# Shaping a minibinder against bacteriophage lambda head decoration protein D

The starting design is a 63-residue minibinder whose two helices and connecting loop lie against strands and loops of its target, bacteriophage lambda head decoration protein D from Clostridium gasigenes. Nothing here has been assayed: all structures and effects on binding are a model's predictions.

Target sequence: MIETKQSYMGENKTILQFAGDLFQNTLVKVKKTDVAEAEGKRILKAGTIVNKDGRKANDATAFGVVYRDVDFTLSNGTENIPVTIFGFIKASVLPEVVTAEAKAALNMIKFL

Starting design: SLRQYLADLEEFKRNAVRNFGVEDDPNDEEEDPEGDQRPAAIGRRIRRTARRGIRRVRRLLAQ

Modelled complex:
């Protein structure tokens, strides 16, 4: 067995201890222009907290957590992106510290 | 702890009802497509997933 500490939001491995079916995703529309450009690329990182409008929102408007990295660089503008709205997520692998306001809004997610 | 997971899953099931307006119906076994974006369909998927999780954790606690 390969031991891994890979993030739930990262590569092909899960961080969930009780199987990969203890979560639910939904689709959220995200505009390319709402994804920051860095070094010629627009990557929406796994673990980013977004509101229902598909914008970053580590605050009381939080709706879900981006499930996997999405590359918008070659996108035509708007993409339907999977975000986790229910589940158990390892906080240590997220790109930012989840605020108390966001945790309260994400009331079907436990950050471990 | 498994007991904490159980408590969390029960809370999340209640919150799915509040967030998506679905009744907590233990007899609801209808499948909803993964792509169905209607609030009620999302809520039902969450509720069913939570129920499966609760049953699984309860079996582990009974060992």

On the binder's first helix, Tyr5, Leu9 and Phe12 cover a hydrophobic target patch around Phe18, Phe86 and Phe88, while Asp8 pairs with target Lys110. The loop's Gln37 reaches target Thr26 and Leu27. On the second helix, Arg45, Ile46 and Thr49 gather around target Gln24.

## Trial 1: N15S and R45T

Problem: What follows when each helix receives a shorter, hydroxyl-bearing side chain?

Solution: With N15S and R45T, computed binding goes down sharply. Binder Asn15 originally hydrogen-bonds to the backbone of target Asn107, and binder Arg45 to target Gln24 and the Asn25 backbone. Shorter replacements may fall out of reach, but the variant cannot be placed reliably enough to tell.

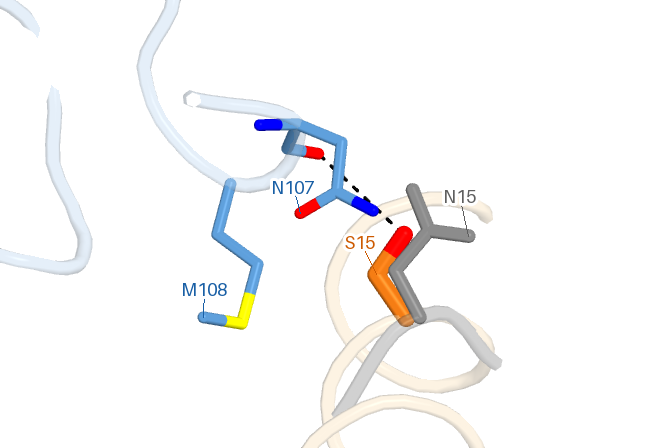
N15S beside target Asn107 and Met108, with the old side chain gray, the new one orange and target residues blue. Each close-up shows one of several predicted models, with close polar atoms joined by dashes; some don't hold up in repeat predictions, and the text doesn't count them.

## Trial 2: F12S and I46W

Problem: Can bulk be removed from the first helix and added to the second?

Solution: The predicted effect of F12S and I46W is strongly negative, and no dependable arrangement emerges. Binder Phe12 and Ile46 both rest against target Phe86 and Met108 in the starting design. Serine could leave a cavity and tryptophan could crowd the patch; either might be responsible.

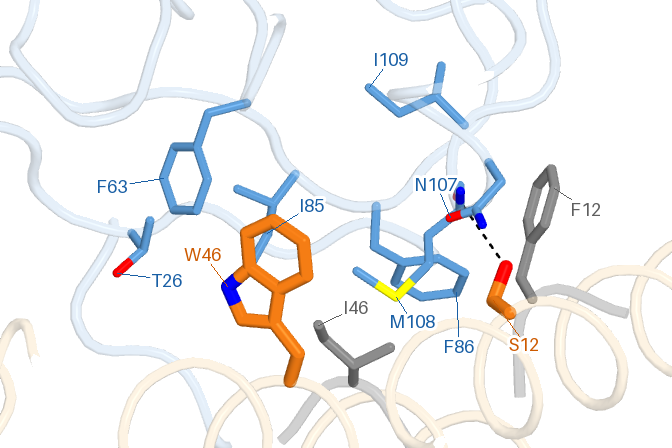
F12S and I46W with target Ile85, Phe86 and Met108.

## Trial 3: D8Q and R45Q

Problem: How does neutral glutamine fare in place of a charged residue on each helix?

Solution: Predicted affinity falls with D8Q and R45Q. Binder Gln8 still touches target Phe88 and Lys110, but cannot form aspartate's salt bridge. Binder Gln45 keeps a hydrogen bond to target Gln24 while losing the one to the Asn25 backbone. Their separate costs are unresolved.

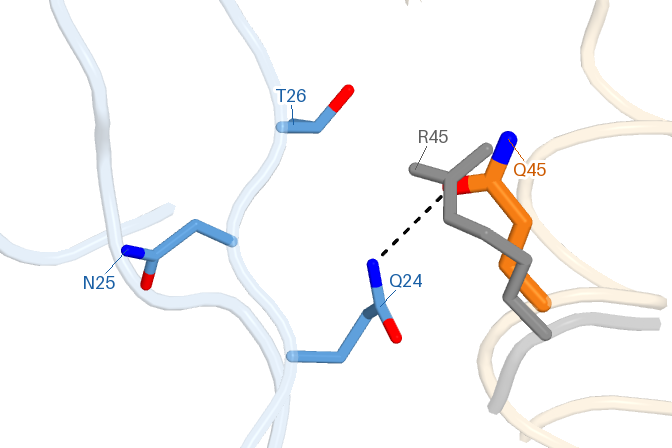
R45Q beside target Gln24, Asn25 and Thr26.

## Trial 4: D8S and A50V

Problem: What about serine on the first helix and branched valine on the second?

Solution: D8S and A50V send computed binding down steeply. Binder Ser8 loses the salt bridge to target Lys110, while binder Val50 meets target Phe86 as alanine does. Binder Arg45 also releases the target's Asn25 backbone, so crowding by valine may compound the lost charge.

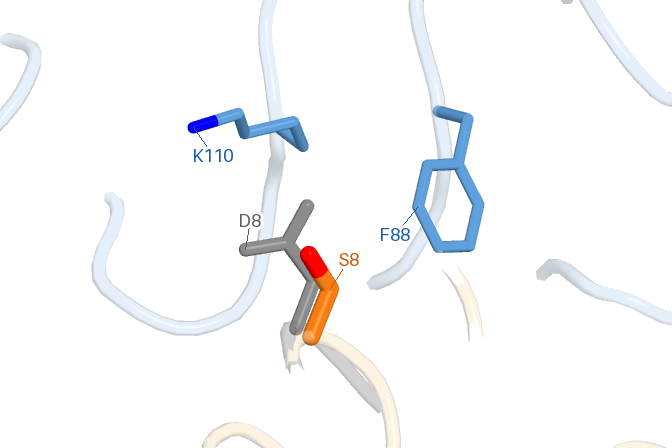
D8S with target Phe88 and Lys110.

## Trial 5: L9F

Problem: What does an aromatic ring do in place of this first-helix leucine?

Solution: L9F has a negative predicted effect. Binder Phe9 retains contact with target Phe86 and Phe88 and adds target Leu22, which binder Arg52 and Arg56 now touch too. These contacts do not explain the decline; more contact need not mean a better fit.

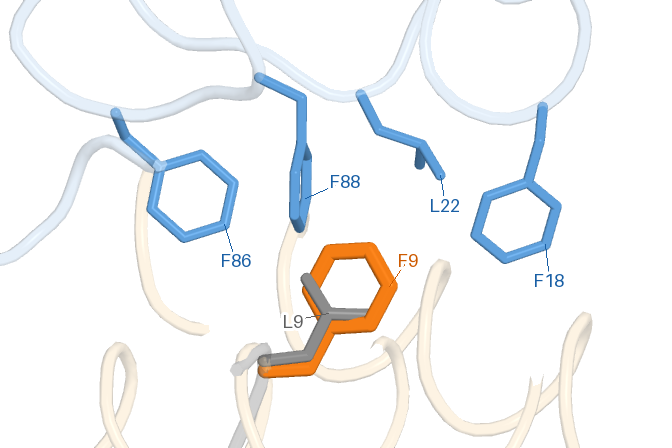
L9F among target Phe18, Leu22, Phe86 and Phe88.

## Trial 6: N19Q and T49K

Problem: What happens when an amide lengthens on the first helix and lysine enters the second?

Solution: Predicted affinity rises with N19Q and T49K, and this variant replaces the start as the current lead. Binder Lys49 trades threonine's packing against target Leu22 and Phe86 for contact with target Asp21 and a hydrogen bond to the Phe23 backbone, still bonding to Gln24. Binder Gln19 loses its predecessor's hydrogen bond to target Asn107. Lysine's reach and charge plausibly suit this loop, although neither mutation is tested alone.

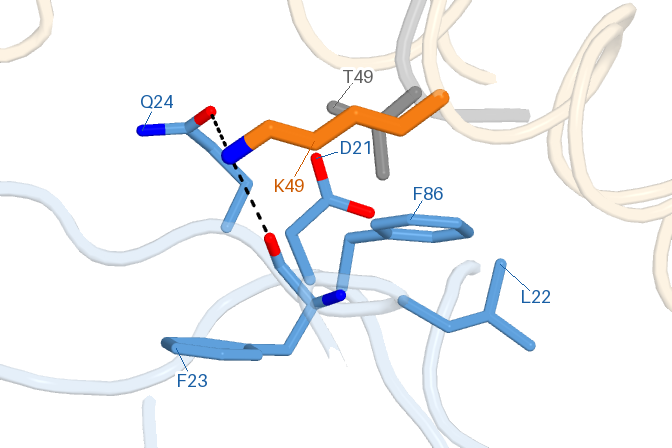
T49K beside target Asp21, Phe23 and Gln24.

## Trial 7: I42K, K49H and G53Y

Problem: How does the second helix respond to a relocated lysine and two rings?

Solution: Computed binding goes far down under I42K, K49H and G53Y, leaving the binder's placement uncertain. In the current lead, Ile42 and Gly53 only graze the target, whereas Lys49 bonds to target Phe23 and Gln24. Histidine may lack the reach, or tyrosine may crowd target Leu22.

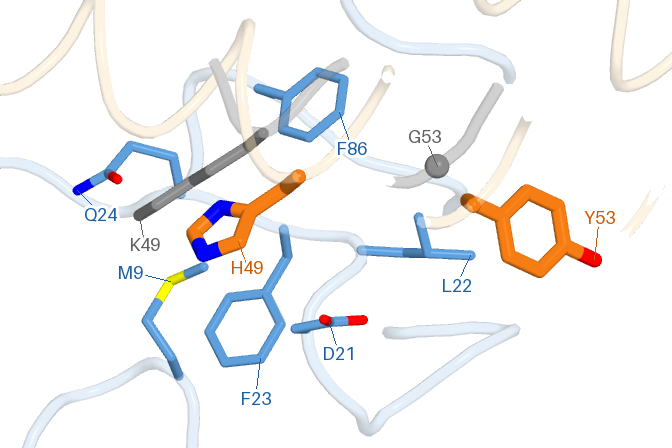
K49H and G53Y with target Asp21, Leu22, Phe23 and Gln24.

## Trial 8: E34D and K49V

Problem: What comes of a shorter acid in the loop and valine on the second helix?

Solution: E34D with K49V gives a large negative predicted effect. Binder Val49 settles against target Leu22 and Phe86, but its side chain cannot hydrogen-bond to target Phe23 or Gln24. Binder positions 34 and 45 also lose their bonds to that glutamine. Hydrophobic packing seems a poor substitute for this polar network.

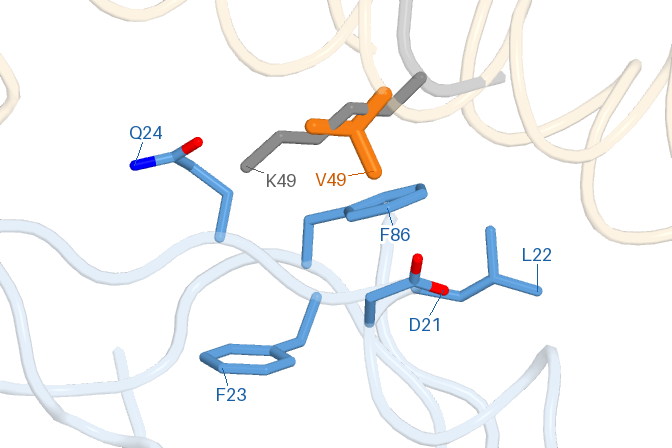
K49V with target Leu22, Phe23, Gln24 and Phe86.

## Trial 9: Y5M

Problem: How does methionine compare with tyrosine early in the first helix?

Solution: Computed binding goes up with Y5M, which joins the current lead. Just before the change, binder Tyr5 touches target Phe18 and Leu112; Met5 instead lies against target Phe18 and Phe88. Binder Ala50 also regains target Phe86. This mutation acts alone, perhaps because a flexible, nonpolar chain fits those rings better.

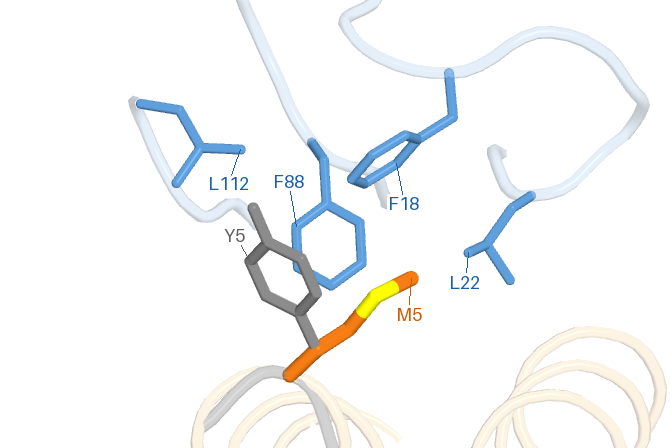
Y5M among target Phe18, Phe88 and Leu112.

## Trial 10: F12M, R45S and R47V

Problem: What if the first helix exchanges a ring for methionine while the second sheds two arginines?

Solution: The predicted effect of F12M, R45S and R47V is positive, and all three are carried forward. Binder Met12 preserves much of phenylalanine's footprint, leaving target Asn107 and Ile109 but adding Gly87. Binder Ser45 still bonds to target Gln24, and position 47 has no lasting target contact before or after. Binder Glu11 gains a salt bridge to target Lys110, which may help, but no single mutation can take the credit.

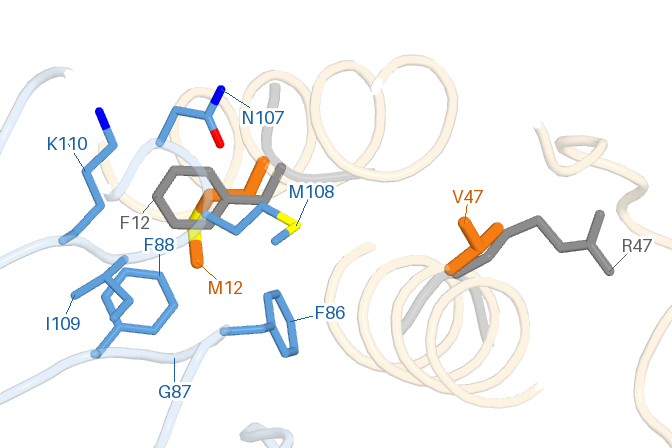
F12M and R47V, shown with target Phe86, Gly87, Phe88, Met108 and Lys110.

## Trial 11: D8M, G53N and R56M

Problem: What results when methionine replaces a charge on each helix and a second-helix glycine becomes asparagine?

Solution: With D8M, G53N and R56M, predicted affinity falls. Binder Met8 reaches target Leu112 but forfeits the salt bridge to Lys110. Binder Asn53 adds a hydrogen bond to target Asp21, and binder Met56 finds no regular partner. The additions apparently fail to repay the lost charge pair.

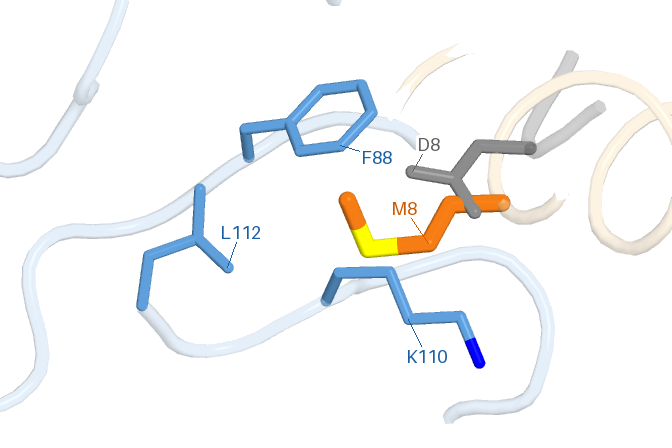
D8M with target Phe88, Lys110 and Leu112.

## Trial 12: Q37Y and R56Q

Problem: What do tyrosine in the loop and glutamine late in the second helix bring?

Solution: Q37Y and R56Q leave computed binding about level, so the current lead stays. Binder Tyr37 leans on target Thr26 and Leu27 without glutamine's hydrogen bonds, suggesting that packing can substitute here. Binder position 56 gives up only a glancing touch of target Met1 and Ile2.

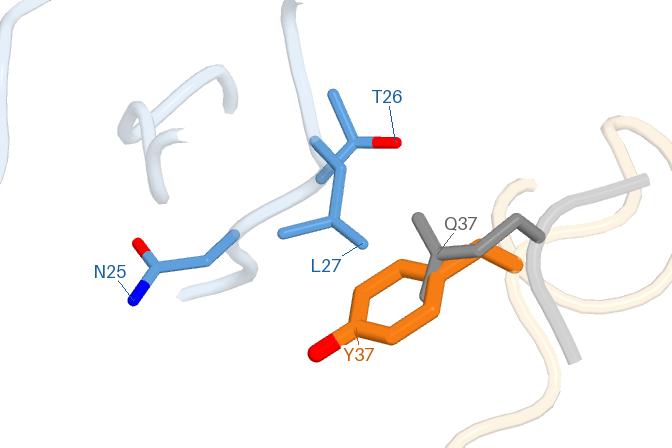
Q37Y beside target Asn25, Thr26 and Leu27.

## Trial 13: M12D and Q19Y

Problem: How does the first helix fare with a new acid and a new aromatic?

Solution: M12D and Q19Y bring computed binding down. Binder Asp12 forms a salt bridge with target Lys110 but loses methionine's contact with target Gly87 and Phe88. Binder Tyr19 gains a hydrogen bond to target Lys52. Placing a charge against the hydrophobic patch may cost more than these bonds return.

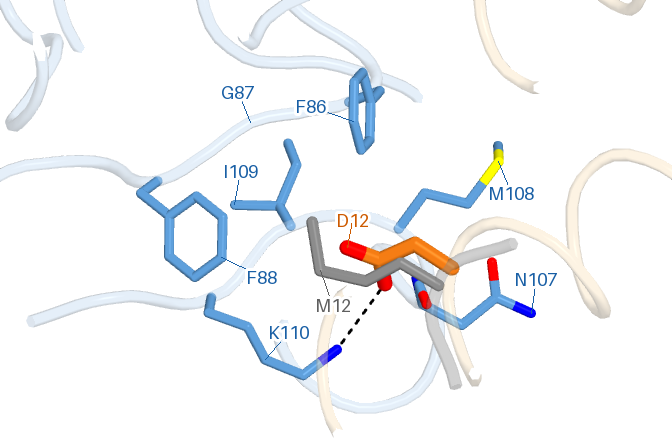
M12D with target Phe86, Phe88, Met108 and Lys110.

## Trial 14: F20Y, E29D and G53A

Problem: What is the sum of conservative mutations in both helices and the loop?

Solution: Predicted affinity hardly moves with F20Y, E29D and G53A, and none is kept. Either ring at binder position 20 meets target Met108, and position 29 stays off the interface. Binder Ala53 gains packing against target Leu22, perhaps offsetting the loss of binder Arg52's salt bridge to target Asp21.

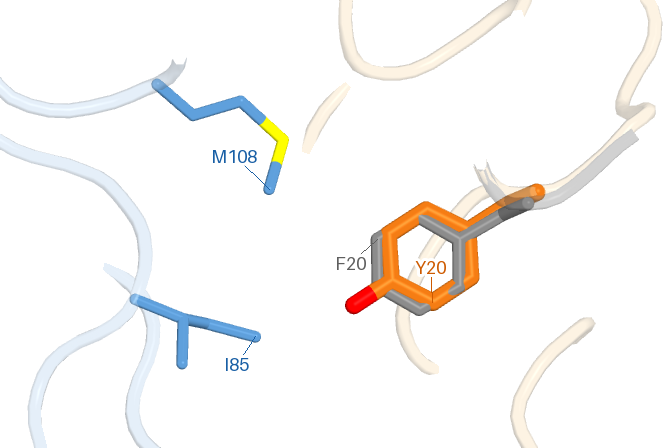
F20Y beside target Ile85 and Met108.

## Trial 15: Q37I

Problem: What happens when the loop's glutamine becomes purely hydrophobic?

Solution: The predicted effect of Q37I is roughly neutral, and the current lead stands. Binder Ile37 keeps touching target Leu27 but loses the hydrogen bonds to its backbone and to target Thr26. Those bonds again look dispensable.

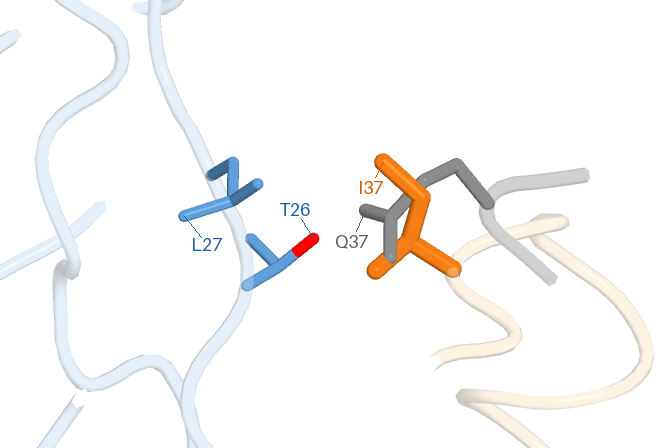
Q37I with target Thr26 and Leu27.

## Trial 16: M12Y, K49W and L60W

Problem: What do large aromatics on both helices do?

Solution: Predicted affinity falls steeply with M12Y, K49W and L60W, and the modelled complex is unreliable. In the current lead, Met12 covers the hydrophobic patch, Lys49 bonds to target Phe23 and Gln24, and Leu60 touches target Ile2. Crowding or the loss of lysine's bonds could be responsible.

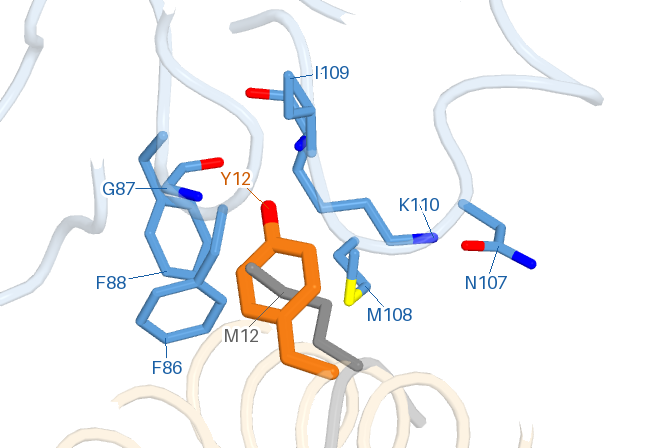
M12Y, overlaid on the current lead's pose, with target Phe86, Phe88 and Met108.

## Trial 17: L9M, F20L and K49A

Problem: How do two hydrophobic swaps on the first helix combine with alanine on the second?

Solution: For L9M, F20L and K49A, the predicted effect is negative. Binder Met9 keeps target Phe86 and Phe88 but leaves Leu22, and binder Leu20 still meets target Met108. Binder Ala49 loses lysine's hydrogen bonds, and Ser45 also lets go of target Gln24. A weakened polar network is one plausible cause.

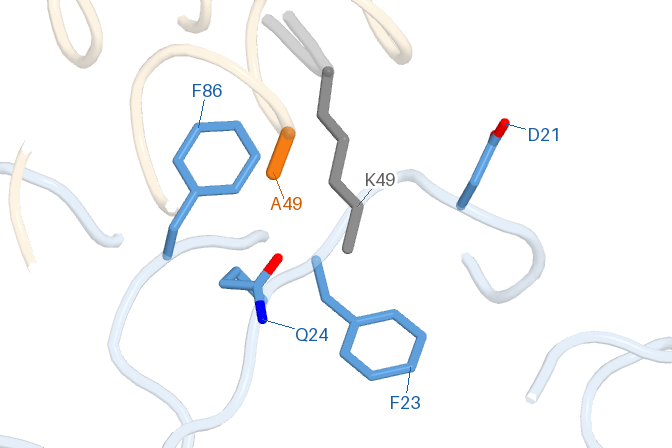
K49A with target Asp21, Phe23, Gln24 and Phe86.

## Trial 18: D8Y and M12L

Problem: What follows from tyrosine and leucine on neighboring turns of the first helix?

Solution: Computed binding goes down with D8Y and M12L. Binder Tyr8 lies against target Phe88 and Lys110 without the salt bridge, and binder Leu12 misses methionine's contact with target Gly87. Every variant replacing binder Asp8 fares worse, which suggests its charge matters, though each carries other mutations too.

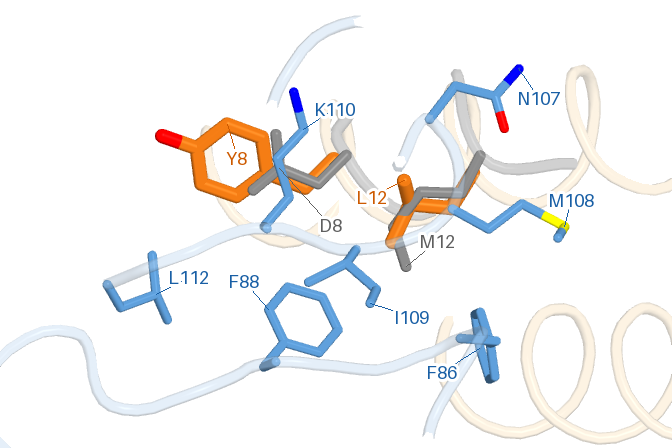
D8Y and M12L with target Phe86, Phe88, Met108 and Lys110.

## What this target wants from a binder

The best design comes from trial 10 and carries Y5M, F12M, N19Q, R45S, R47V and T49K. Its predicted binding is far better than the start's, and its interface is modelled with confidence.

Final design: SLRQMLADLEEMKRNAVRQFGVEDDPNDEEEDPEGDQRPAAIGRSIVRKARRGIRRVRRLLAQ

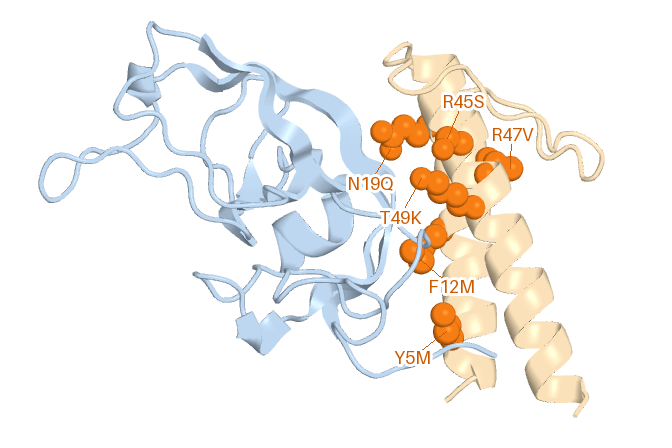
The whole final complex, with the target pale blue, the binder pale orange and side chains that differ from the start as orange spheres.

The predictions favor a nonpolar, adaptable core. Binder Met5, Leu9, Met12, Ile46 and small Ala50 cover the target patch formed by Phe18, Phe86, Phe88 and Met108. Single mutations support methionine over tyrosine at binder position 5 and leucine over phenylalanine at 9; the other core preferences rest on combined changes.

Around that core, the predictions favor an acid at binder position 8, joined by Glu11, facing target Lys110. They also favor a long hydrogen-bond donor, lysine, at binder position 49 for the target's Phe23 backbone and Gln24. Serine suffices at binder position 45, and loop position 37 accepts polar or hydrophobic side chains.

The modelled results argue against neutralizing binder Asp8, replacing Lys49, putting a small polar residue at position 12, or loading the helical contact faces with larger aromatics.